Antibody variants against an ABM domain-containing protein

The target is a bacterial ABM domain-containing protein: MAVFAIFTYEVKPGRLNDFMAKLGEAASPKFNSEIMPQSVRLFRNTVPGPDTDSLILVIEYADMAAYGARTAFENQNSEWKQLFSSQPDSPEILRSVQLLTEFTP

The starting antibody Fv, with heavy (HC) and light (LC) chains each numbered sequentially, is: VH: QVQLVQSGAEVKKPGASVKVSCKGSGYTFTDYLIHWVRQAPGQRLEWIGEIIPKTGETKYNQKFKGRVTLTVDISASTAYMELSSLRSEDTAVYYCARESLNPFVQDEIWGQGTLVTVSS VL: DVVMTQSPLSLPVTPGEPASISCRSSQSLAYFFFFSLLNWYLQKPGQSPQLLIYGGSKRASGVPDRFSGSGSGTDFTLKISRVEAEDVGVYYCMQRRGITPTFGQGTKVEIK

Predicted structure:
Amino acid sequence: MAVFAIFTYEVKPGRLNDFMAKLGEAASPKFNSEIMPQSVRLFRNTVPGPDTDSLILVIEYADMAAYGARTAFENQNSEWKQLFSSQPDSPEILRSVQLLTEFTP
Amino acid sequence: QVQLVQSGAEVKKPGASVKVSCKGSGYTFTDYLIHWVRQAPGQRLEWIGEIIPKTGETKYNQKFKGRVTLTVDISASTAYMELSSLRSEDTAVYYCARESLNPFVQDEIWGQGTLVTVSS
Amino acid sequence: DVVMTQSPLSLPVTPGEPASISCRSSQSLAYFFFFSLLNWYLQKPGQSPQLLIYGGSKRASGVPDRFSGSGSGTDFTLKISRVEAEDVGVYYCMQRRGITPTFGQGTKVEIK
């Protein structure tokens, strides 16, 4: 069963290009692992509400085991952790993280 | 002009080792990873491994683990592949190639290839 | 390892006509944005492979407009809109998913 990790980001004013560069670095082959996500998609909220103009990163994994394997790699990789560590000059603010499976009653 | 120039052809006996060099020029050597690929006669391309020159980090095809060593000499802008315990099935053309660390802008360049022949 | 399967393995062509090569992977190659972990290479007779397409659909620098890549997930296509004599050689797809990249069997394109 596919698993979806949903990251909701606020990008600081004028910092969109810096955030996109950060995501580009995350896509580098230096961060390849044996198990990779099925897909990585980026969305922008366009409807008025609490998350208007936020960026939504959706990462699909084949199953929970794939999610666990990839995140274990990420947690052991110091460069990866440094790239996504929250700092005063970071272009983004991470607002929420969700981990979802499709609901098929 | 961007080039990767490899060392010349080698003839080796089974059980020996070979070290192939790959010299980069016309670009900043540490901005790219170097990967190695071989092609046995009449066969498809086969990835051997890669090295990130800036850090020395390596990744290997498990098929070759224990027999292949990738190194770099940054001051010489040169990558090396050493393959040990050679067998006749290791007869192939060995290529180096640079790969951009930015996957959205790829300008991969290949060396000319080095024929390694393993025969008794 | 991810298995890459090309079709056809031999493709005789007439200059000026279109050509199409299929590549199928045993696992999805979808990744970042519109980006697939899939490259296309041409190895001309007696030469090293050269990159044509990366990211599933992006042309490498200096590659003519007649080459295009499409597809997603597990199914990918390289198209040559008007084949030229200089386009002969063996075409390979390659996946970059995980640690070990793998190549297809190759498709030999030759003038008939």

All structures and binding outcomes here come from computation, and none has been measured.

In round 1, the binder bearing LC Tyr31→Lys is predicted to stick to the target better than the starting design. In CDR-L1, the tyrosine lies against target Ala27, Met36, Pro37 and Val40. Lysine gives up that packing but keeps the backbone hydrogen bond with target Val40, while LC Phe33 settles onto target Ala27 and Val40. The slimmer side chain may leave its neighbour room to fit. This variant becomes the running best.

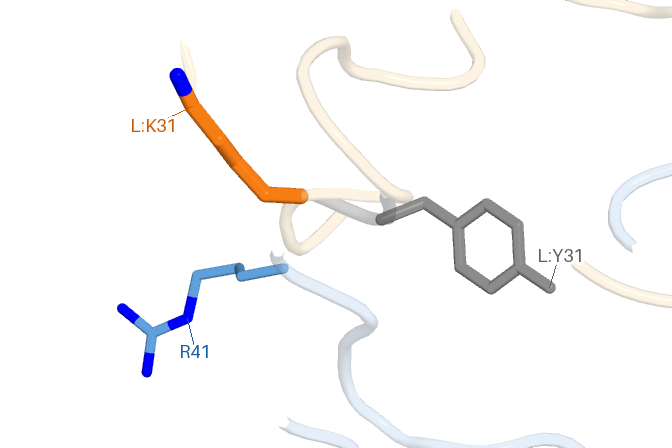
LC Tyr31→Lys is shown near target Arg41, with the old binder laid onto the new pose, the old side chain gray, the new one orange and the target blue. The close-ups each come from a single predicted structure, whose polar contacts are dashed; only those that persist from model to model count as bonds in the text.

In round 2, LC Phe32→Tyr is expected to leave affinity about the same. This CDR-L1 ring still rests on target Ala27 and Val40 but loses target Met36, and the added hydroxyl finds no partner. Phenylalanine stays.

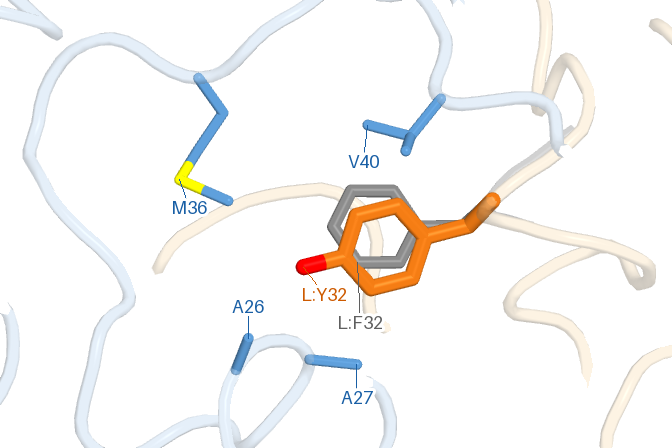
LC Phe32→Tyr is shown with target Ala26, Ala27, Met36 and Val40.

If we introduce HC Glu57→Arg/Glu99→Asp/Ser100→Phe and LC Phe32→Trp in round 3, we see far looser predicted binding. Beforehand, HC Glu57 only grazes target Lys30, HC Glu99 and Ser100 brush target Pro29, and LC Phe32 covers target Ala27, Met36 and Val40. The variant cannot be placed reliably. Three side chains grow, so crowding is plausible, but no single swap can be blamed. None is kept.

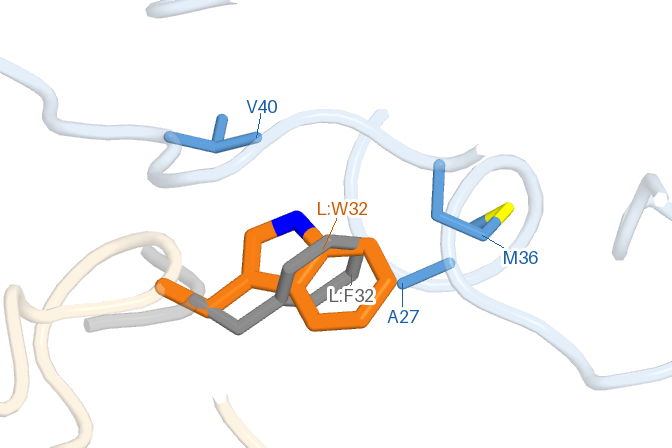
LC Phe32→Trp is shown with target Ala27, Met36 and Val40.

Round 4 is LC Arg96→Met, and the computed call is far worse. This CDR-L3 arginine leans on target Pro29, and with methionine there is no dependable bound structure. Since methionine is also long and flexible, the arginine's flat, charged tip may be what matters. Arginine stays.

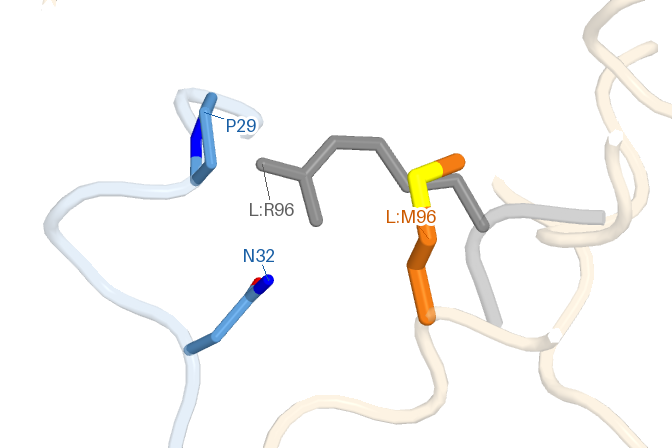
LC Arg96→Met is shown with target Pro29 and Asn32.

Against the running best, the round 5 variant, HC Pro103→Phe/Phe104→Leu with LC Phe32→Tyr/Leu37→Gly, ranks lower for predicted binding. In CDR-H3, position 103 trades packing on target Ser28 for packing and a backbone hydrogen bond at target Gly24. HC Leu104 reaches target Met20 but lacks the old ring's contacts with target Leu23 and Ala27. LC Tyr32 keeps the same partners, and LC position 37 has no lasting contact either way.

Nearby, LC Lys31 gains target Gln38 and Ser39, LC Phe33 exchanges target Ala27 for Leu42, and HC Leu101 loses its hydrogen bond to target Ser28. Such mixed changes single out no cause, and the set is dropped.

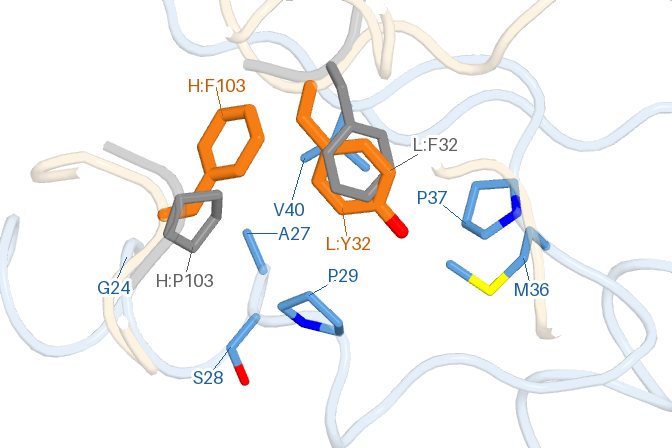
HC Pro103→Phe and LC Phe32→Tyr are shown with target Gly24, Ala27, Ser28, Met36 and Val40.

For HC Lys59→Glu in round 6, the model output is severely impaired binding. This CDR-H2 lysine donates a hydrogen bond to the backbone of target Pro29. Glutamate cannot donate to a carbonyl oxygen and also reverses the charge, which may explain why the variant has no well-defined placement. Lysine stays.

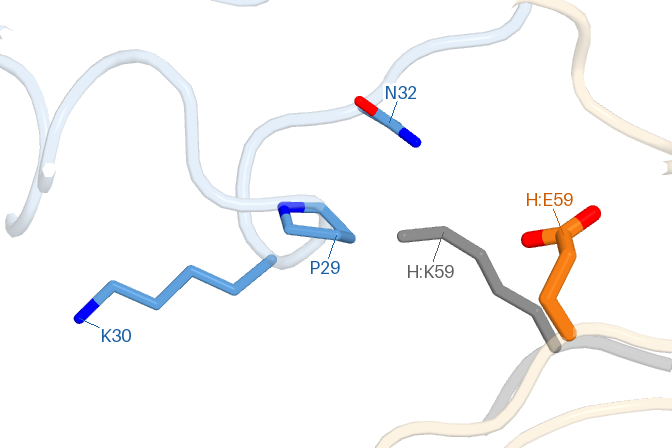
HC Lys59→Glu is shown with target Pro29, Lys30 and Asn32.

In round 7, the binder bearing LC Arg96→Phe is predicted to stick far worse than the running best. Aromatic rings often stack well on proline, yet replacing the arginine beside target Pro29 again leaves no trustworthy complex. Together with methionine, this suggests that hydrophobic bulk is not enough here. The swap is discarded.

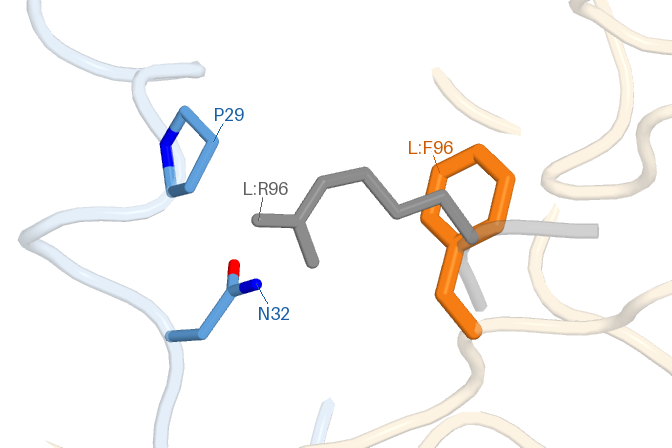
LC Arg96→Phe is shown with target Pro29 and Asn32.

In round 8, LC Phe33→Trp is expected to lower affinity. The phenylalanine sits between target helix residues Leu23 and Ala27 and strand residue Val40. Tryptophan keeps these and the backbone bond to Val40, adding target Ala26 and Leu57. However, LC Phe32 loses target Ala27, and LC Gly98 loses its hydrogen bond to target Asn32. The larger ring seems to gain contacts at its neighbours' expense, and it is not kept.

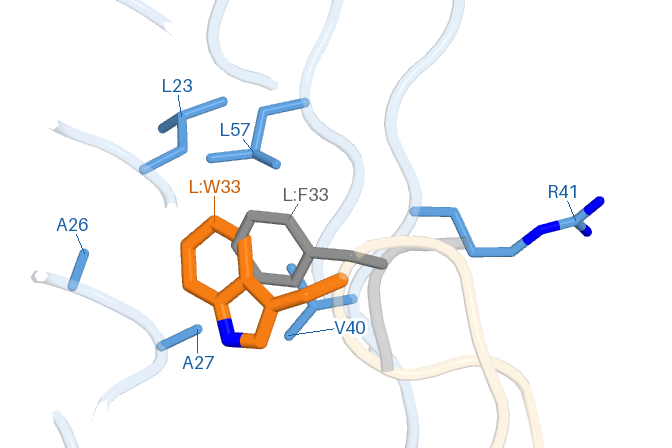
LC Phe33→Trp is shown with target Leu23, Ala26, Ala27, Val40 and Leu57.

If we introduce HC Pro103→Ile in round 9, we see tighter modelled binding. Proline touches target Ala27 and Ser28, whereas isoleucine covers target Gly24 and Ala27 and makes a backbone hydrogen bond with Gly24. Unlike proline, it has a backbone NH to donate, and glycine leaves the helix surface accessible. That probably helps, although the same bond was not enough in round 5.

Elsewhere, HC Lys59 gains a bond to the target Lys30 backbone, and HC Phe104 shifts from target Ala27 to Met20. There are apparent costs too: HC Leu33 leaves target Pro29, HC Leu101 loses its bond to target Ser28, and HC Glu57 approaches the like charge of target Glu79. The variant becomes the running best.

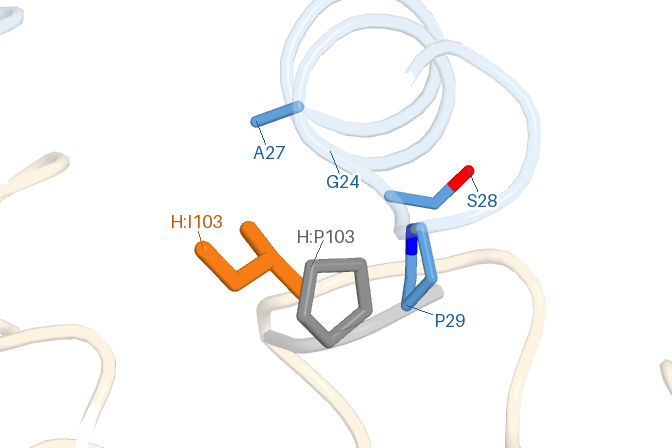
HC Pro103→Ile is shown with target Gly24, Ala27, Ser28 and Pro29.

Round 10 is LC Phe32→Met/Phe33→Val/Arg96→Lys/Arg97→Gly, and the computed call is far worse. The two rings had covered target Leu23, Ala27, Met36, Pro37, Val40, Leu42 and Leu57, with LC Arg96 on target Pro29 and LC Arg97 just reaching target Met36. No reliable complex remains. Losing the rings or LC Arg96 could be responsible, but the effects cannot be separated. All four swaps are dropped.

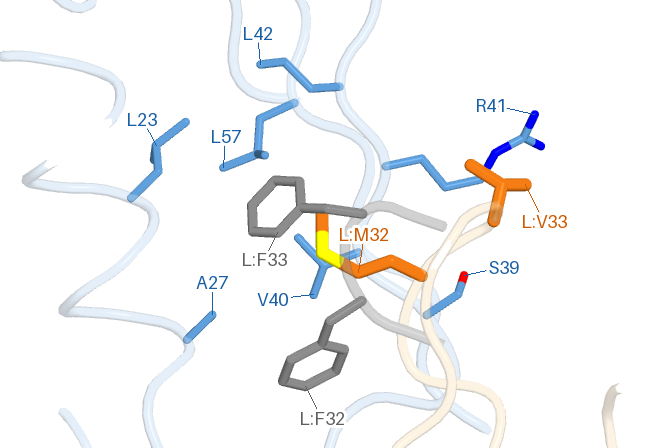
LC Phe32→Met/Phe33→Val is laid onto the earlier design's pose, with target Leu23, Ala27, Val40, Leu42 and Leu57.

Compared with the running best, the LC Arg97→Lys variant of round 11 ranks about equally for predicted binding. Both side chains are positive and only skim target Met36, so little changes at this CDR-L3 position. The running best stands.

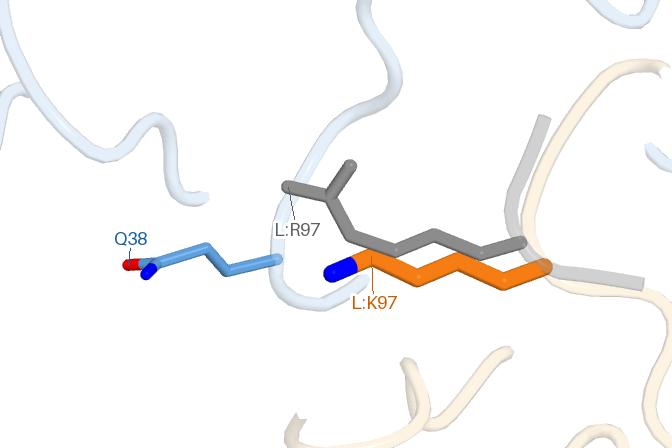
LC Arg97→Lys is shown with target Gln38.

For HC Leu101→Gly in round 12, the model output is impaired binding. This CDR-H3 leucine lies against target Lys30. Glycine loses that contact, though its backbone bonds to target Ser28 and HC Asn102 gains a bond to the target Ala21 backbone. Lost packing and a floppier loop may outweigh those bonds. Leucine stays.

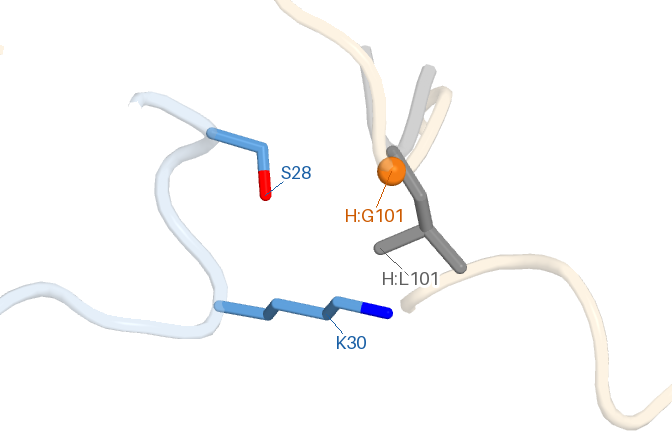
HC Leu101→Gly is shown with target Ser28 and Lys30.

In round 13, the binder bearing LC Phe32→Tyr, now alongside HC Ile103, is predicted to stick about as well as the running best. The ring holds target Ala27 and Val40 but releases target Met36 and Pro37, apparently at little cost. The swap is not carried forward.

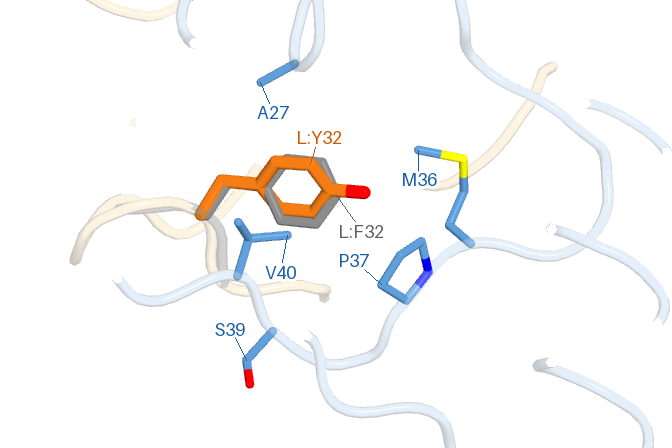
LC Phe32→Tyr is shown with target Ala27, Met36, Pro37, Ser39 and Val40.

In round 14, HC Asn102→Arg is expected to lower affinity sharply. This CDR-H3 asparagine fits against target Gly24, whereas arginine finds no stable contact. HC Leu101 regains its bond to target Ser28, but HC Lys59 loses its bond to target Lys30. A long, charged side chain probably suits this close approach to the helix poorly. Asparagine stays.

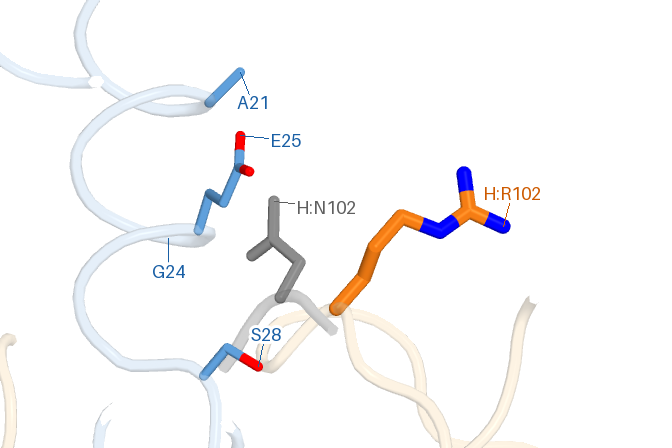
HC Asn102→Arg is shown with target Ala21, Gly24, Glu25 and Ser28.

If we introduce HC Leu101→Tyr in round 15, we see looser predicted binding. Tyrosine still touches target Lys30 and adds a backbone bond to target Ser28, which HC Ile103 now contacts too. Yet hydrogen bonds from HC Lys59 to target Lys30 and from LC Lys31 to target Gln38 disappear, and LC Phe32 leaves target Ala27. The bigger ring may shift how the whole binder sits, and leucine is retained.

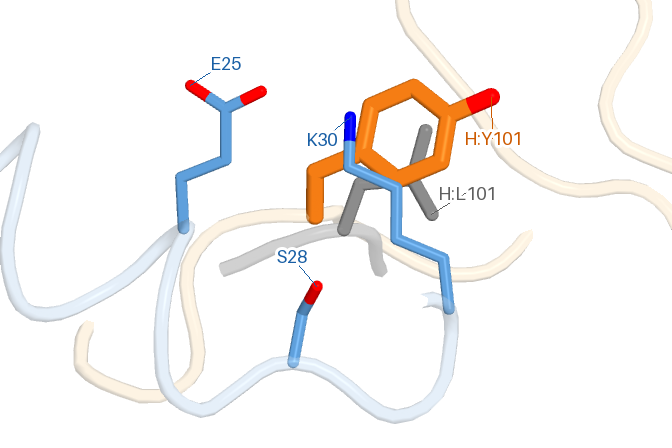
HC Leu101→Tyr is shown with target Glu25, Ser28 and Lys30.

Round 16 is LC Lys31→Arg, and the computed call is worse. The lysine's backbone pairs with target Gln38 and Val40. Arginine keeps only the Val40 bond and takes over target Met36 from LC Phe32. HC Ile103 also moves its packing from target Gly24 to Ser28, and HC Lys59 loses its bond to target Lys30. As with the original tyrosine, a broader side chain may interfere with strand pairing. Lysine stays.

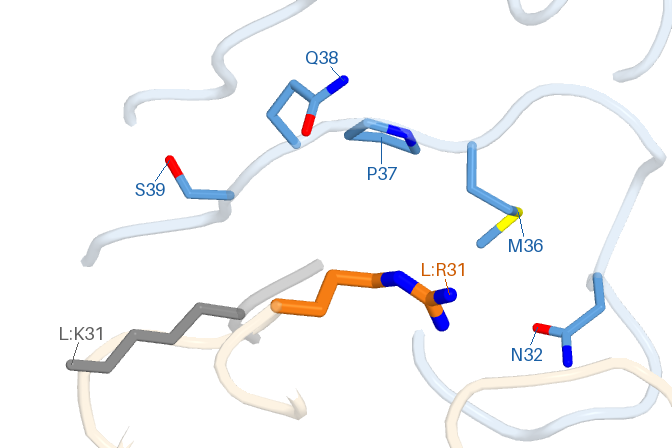
LC Lys31→Arg is shown with target Asn32, Met36, Pro37, Gln38 and Ser39.

Against the running best, the round 17 variant, LC Leu29→Val/Phe32→Tyr/Lys58→Asn/Arg97→Lys, ranks higher for predicted binding. LC Tyr32 leaves target Ala27, lies along target Met36, Pro37, Ser39 and Val40, and hydrogen-bonds to the Pro37 backbone. LC Lys97 now bonds to target Gln38, while LC positions 29 and 58 have no persistent contact before or after. HC Leu101 and Asn102 gain bonds to target Ser28 and Ala21, respectively.

LC Tyr32 and Lys97 were each neutral alone, so the benefit may come from the combination or from indirect effects of the other two swaps. All four enter the running best.

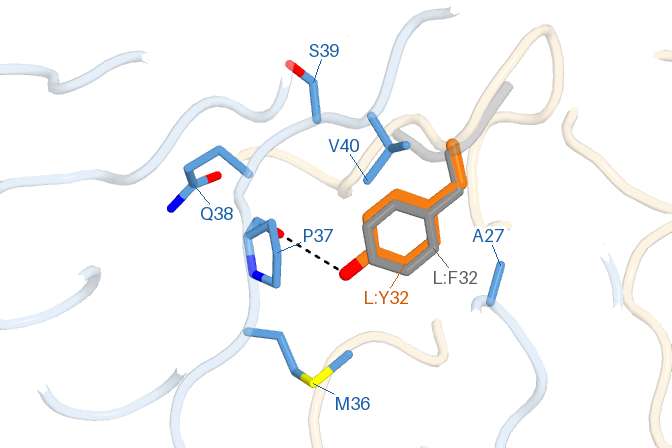
LC Phe32→Tyr is shown with target Ala27, Met36, Pro37, Gln38, Ser39 and Val40.

For LC Phe34→Gly in round 18, the model output is improved binding. Neither residue steadily touches the target, but their CDR-L1 neighbours respond. LC Ser28 hydrogen-bonds to target Gln38, LC Ala30 rests against it, and LC Phe33 gains target Ala27, while HC Asn102 loses its bond to target Ala21. Removing the ring, or freeing the backbone, probably lets the loop settle closer. The swap is kept.

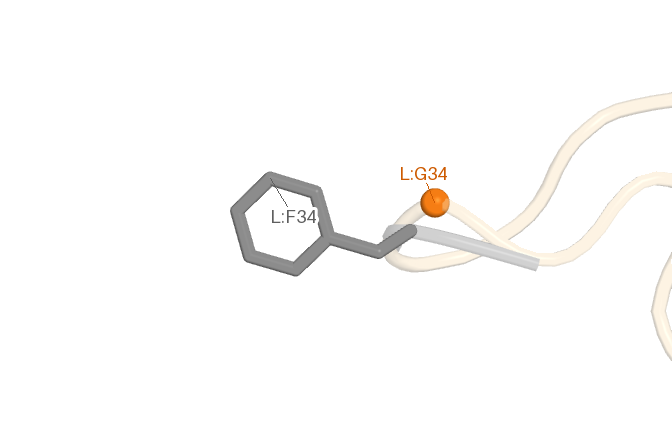
LC Phe34→Gly is shown with no target residue near enough to draw.

The overall best design carries HC Pro103→Ile and LC Leu29→Val/Tyr31→Lys/Phe32→Tyr/Phe34→Gly/Lys58→Asn/Arg97→Lys. It has a confidently modelled interface and is predicted to bind far better than the start: VH: QVQLVQSGAEVKKPGASVKVSCKGSGYTFTDYLIHWVRQAPGQRLEWIGEIIPKTGETKYNQKFKGRVTLTVDISASTAYMELSSLRSEDTAVYYCARESLNIFVQDEIWGQGTLVTVSS VL: DVVMTQSPLSLPVTPGEPASISCRSSQSVAKYFGFSLLNWYLQKPGQSPQLLIYGGSNRASGVPDRFSGSGSGTDFTLKISRVEAEDVGVYYCMQRKGITPTFGQGTKVEIK

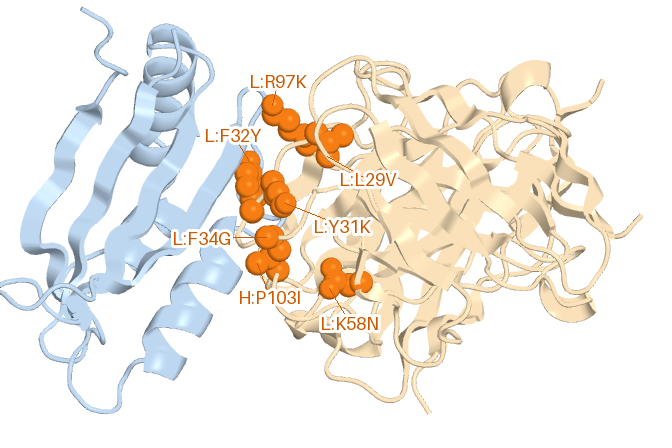
The whole final complex is shown with the target pale blue, the binder pale orange and side chains that differ from the start as orange spheres.

For this target, the predictions favor a CDR-L1 that pairs its backbone with target Gln38 and Val40 and covers the hydrophobic surface between helix and strand. They prefer lysine to tyrosine or arginine at LC 31, phenylalanine or tyrosine at LC 32, phenylalanine to tryptophan at LC 33, and glycine to phenylalanine at LC 34. Against the helix at target Gly24, they favor a compact HC Asn102 and a hydrophobic HC Ile103 with a free backbone NH, with HC Phe104 packed alongside.

Around target Pro29 and Lys30, they favor the hydrogen-bond donor HC Lys59, a mid-sized HC Leu101 and the charged LC Arg96. The single swaps most worth avoiding, given their large predicted losses, are an acid at HC 59, a hydrophobic replacement at LC 96 and arginine at HC 102. Extra bulk also deserves caution wherever a local gain in contact costs hydrogen bonds elsewhere.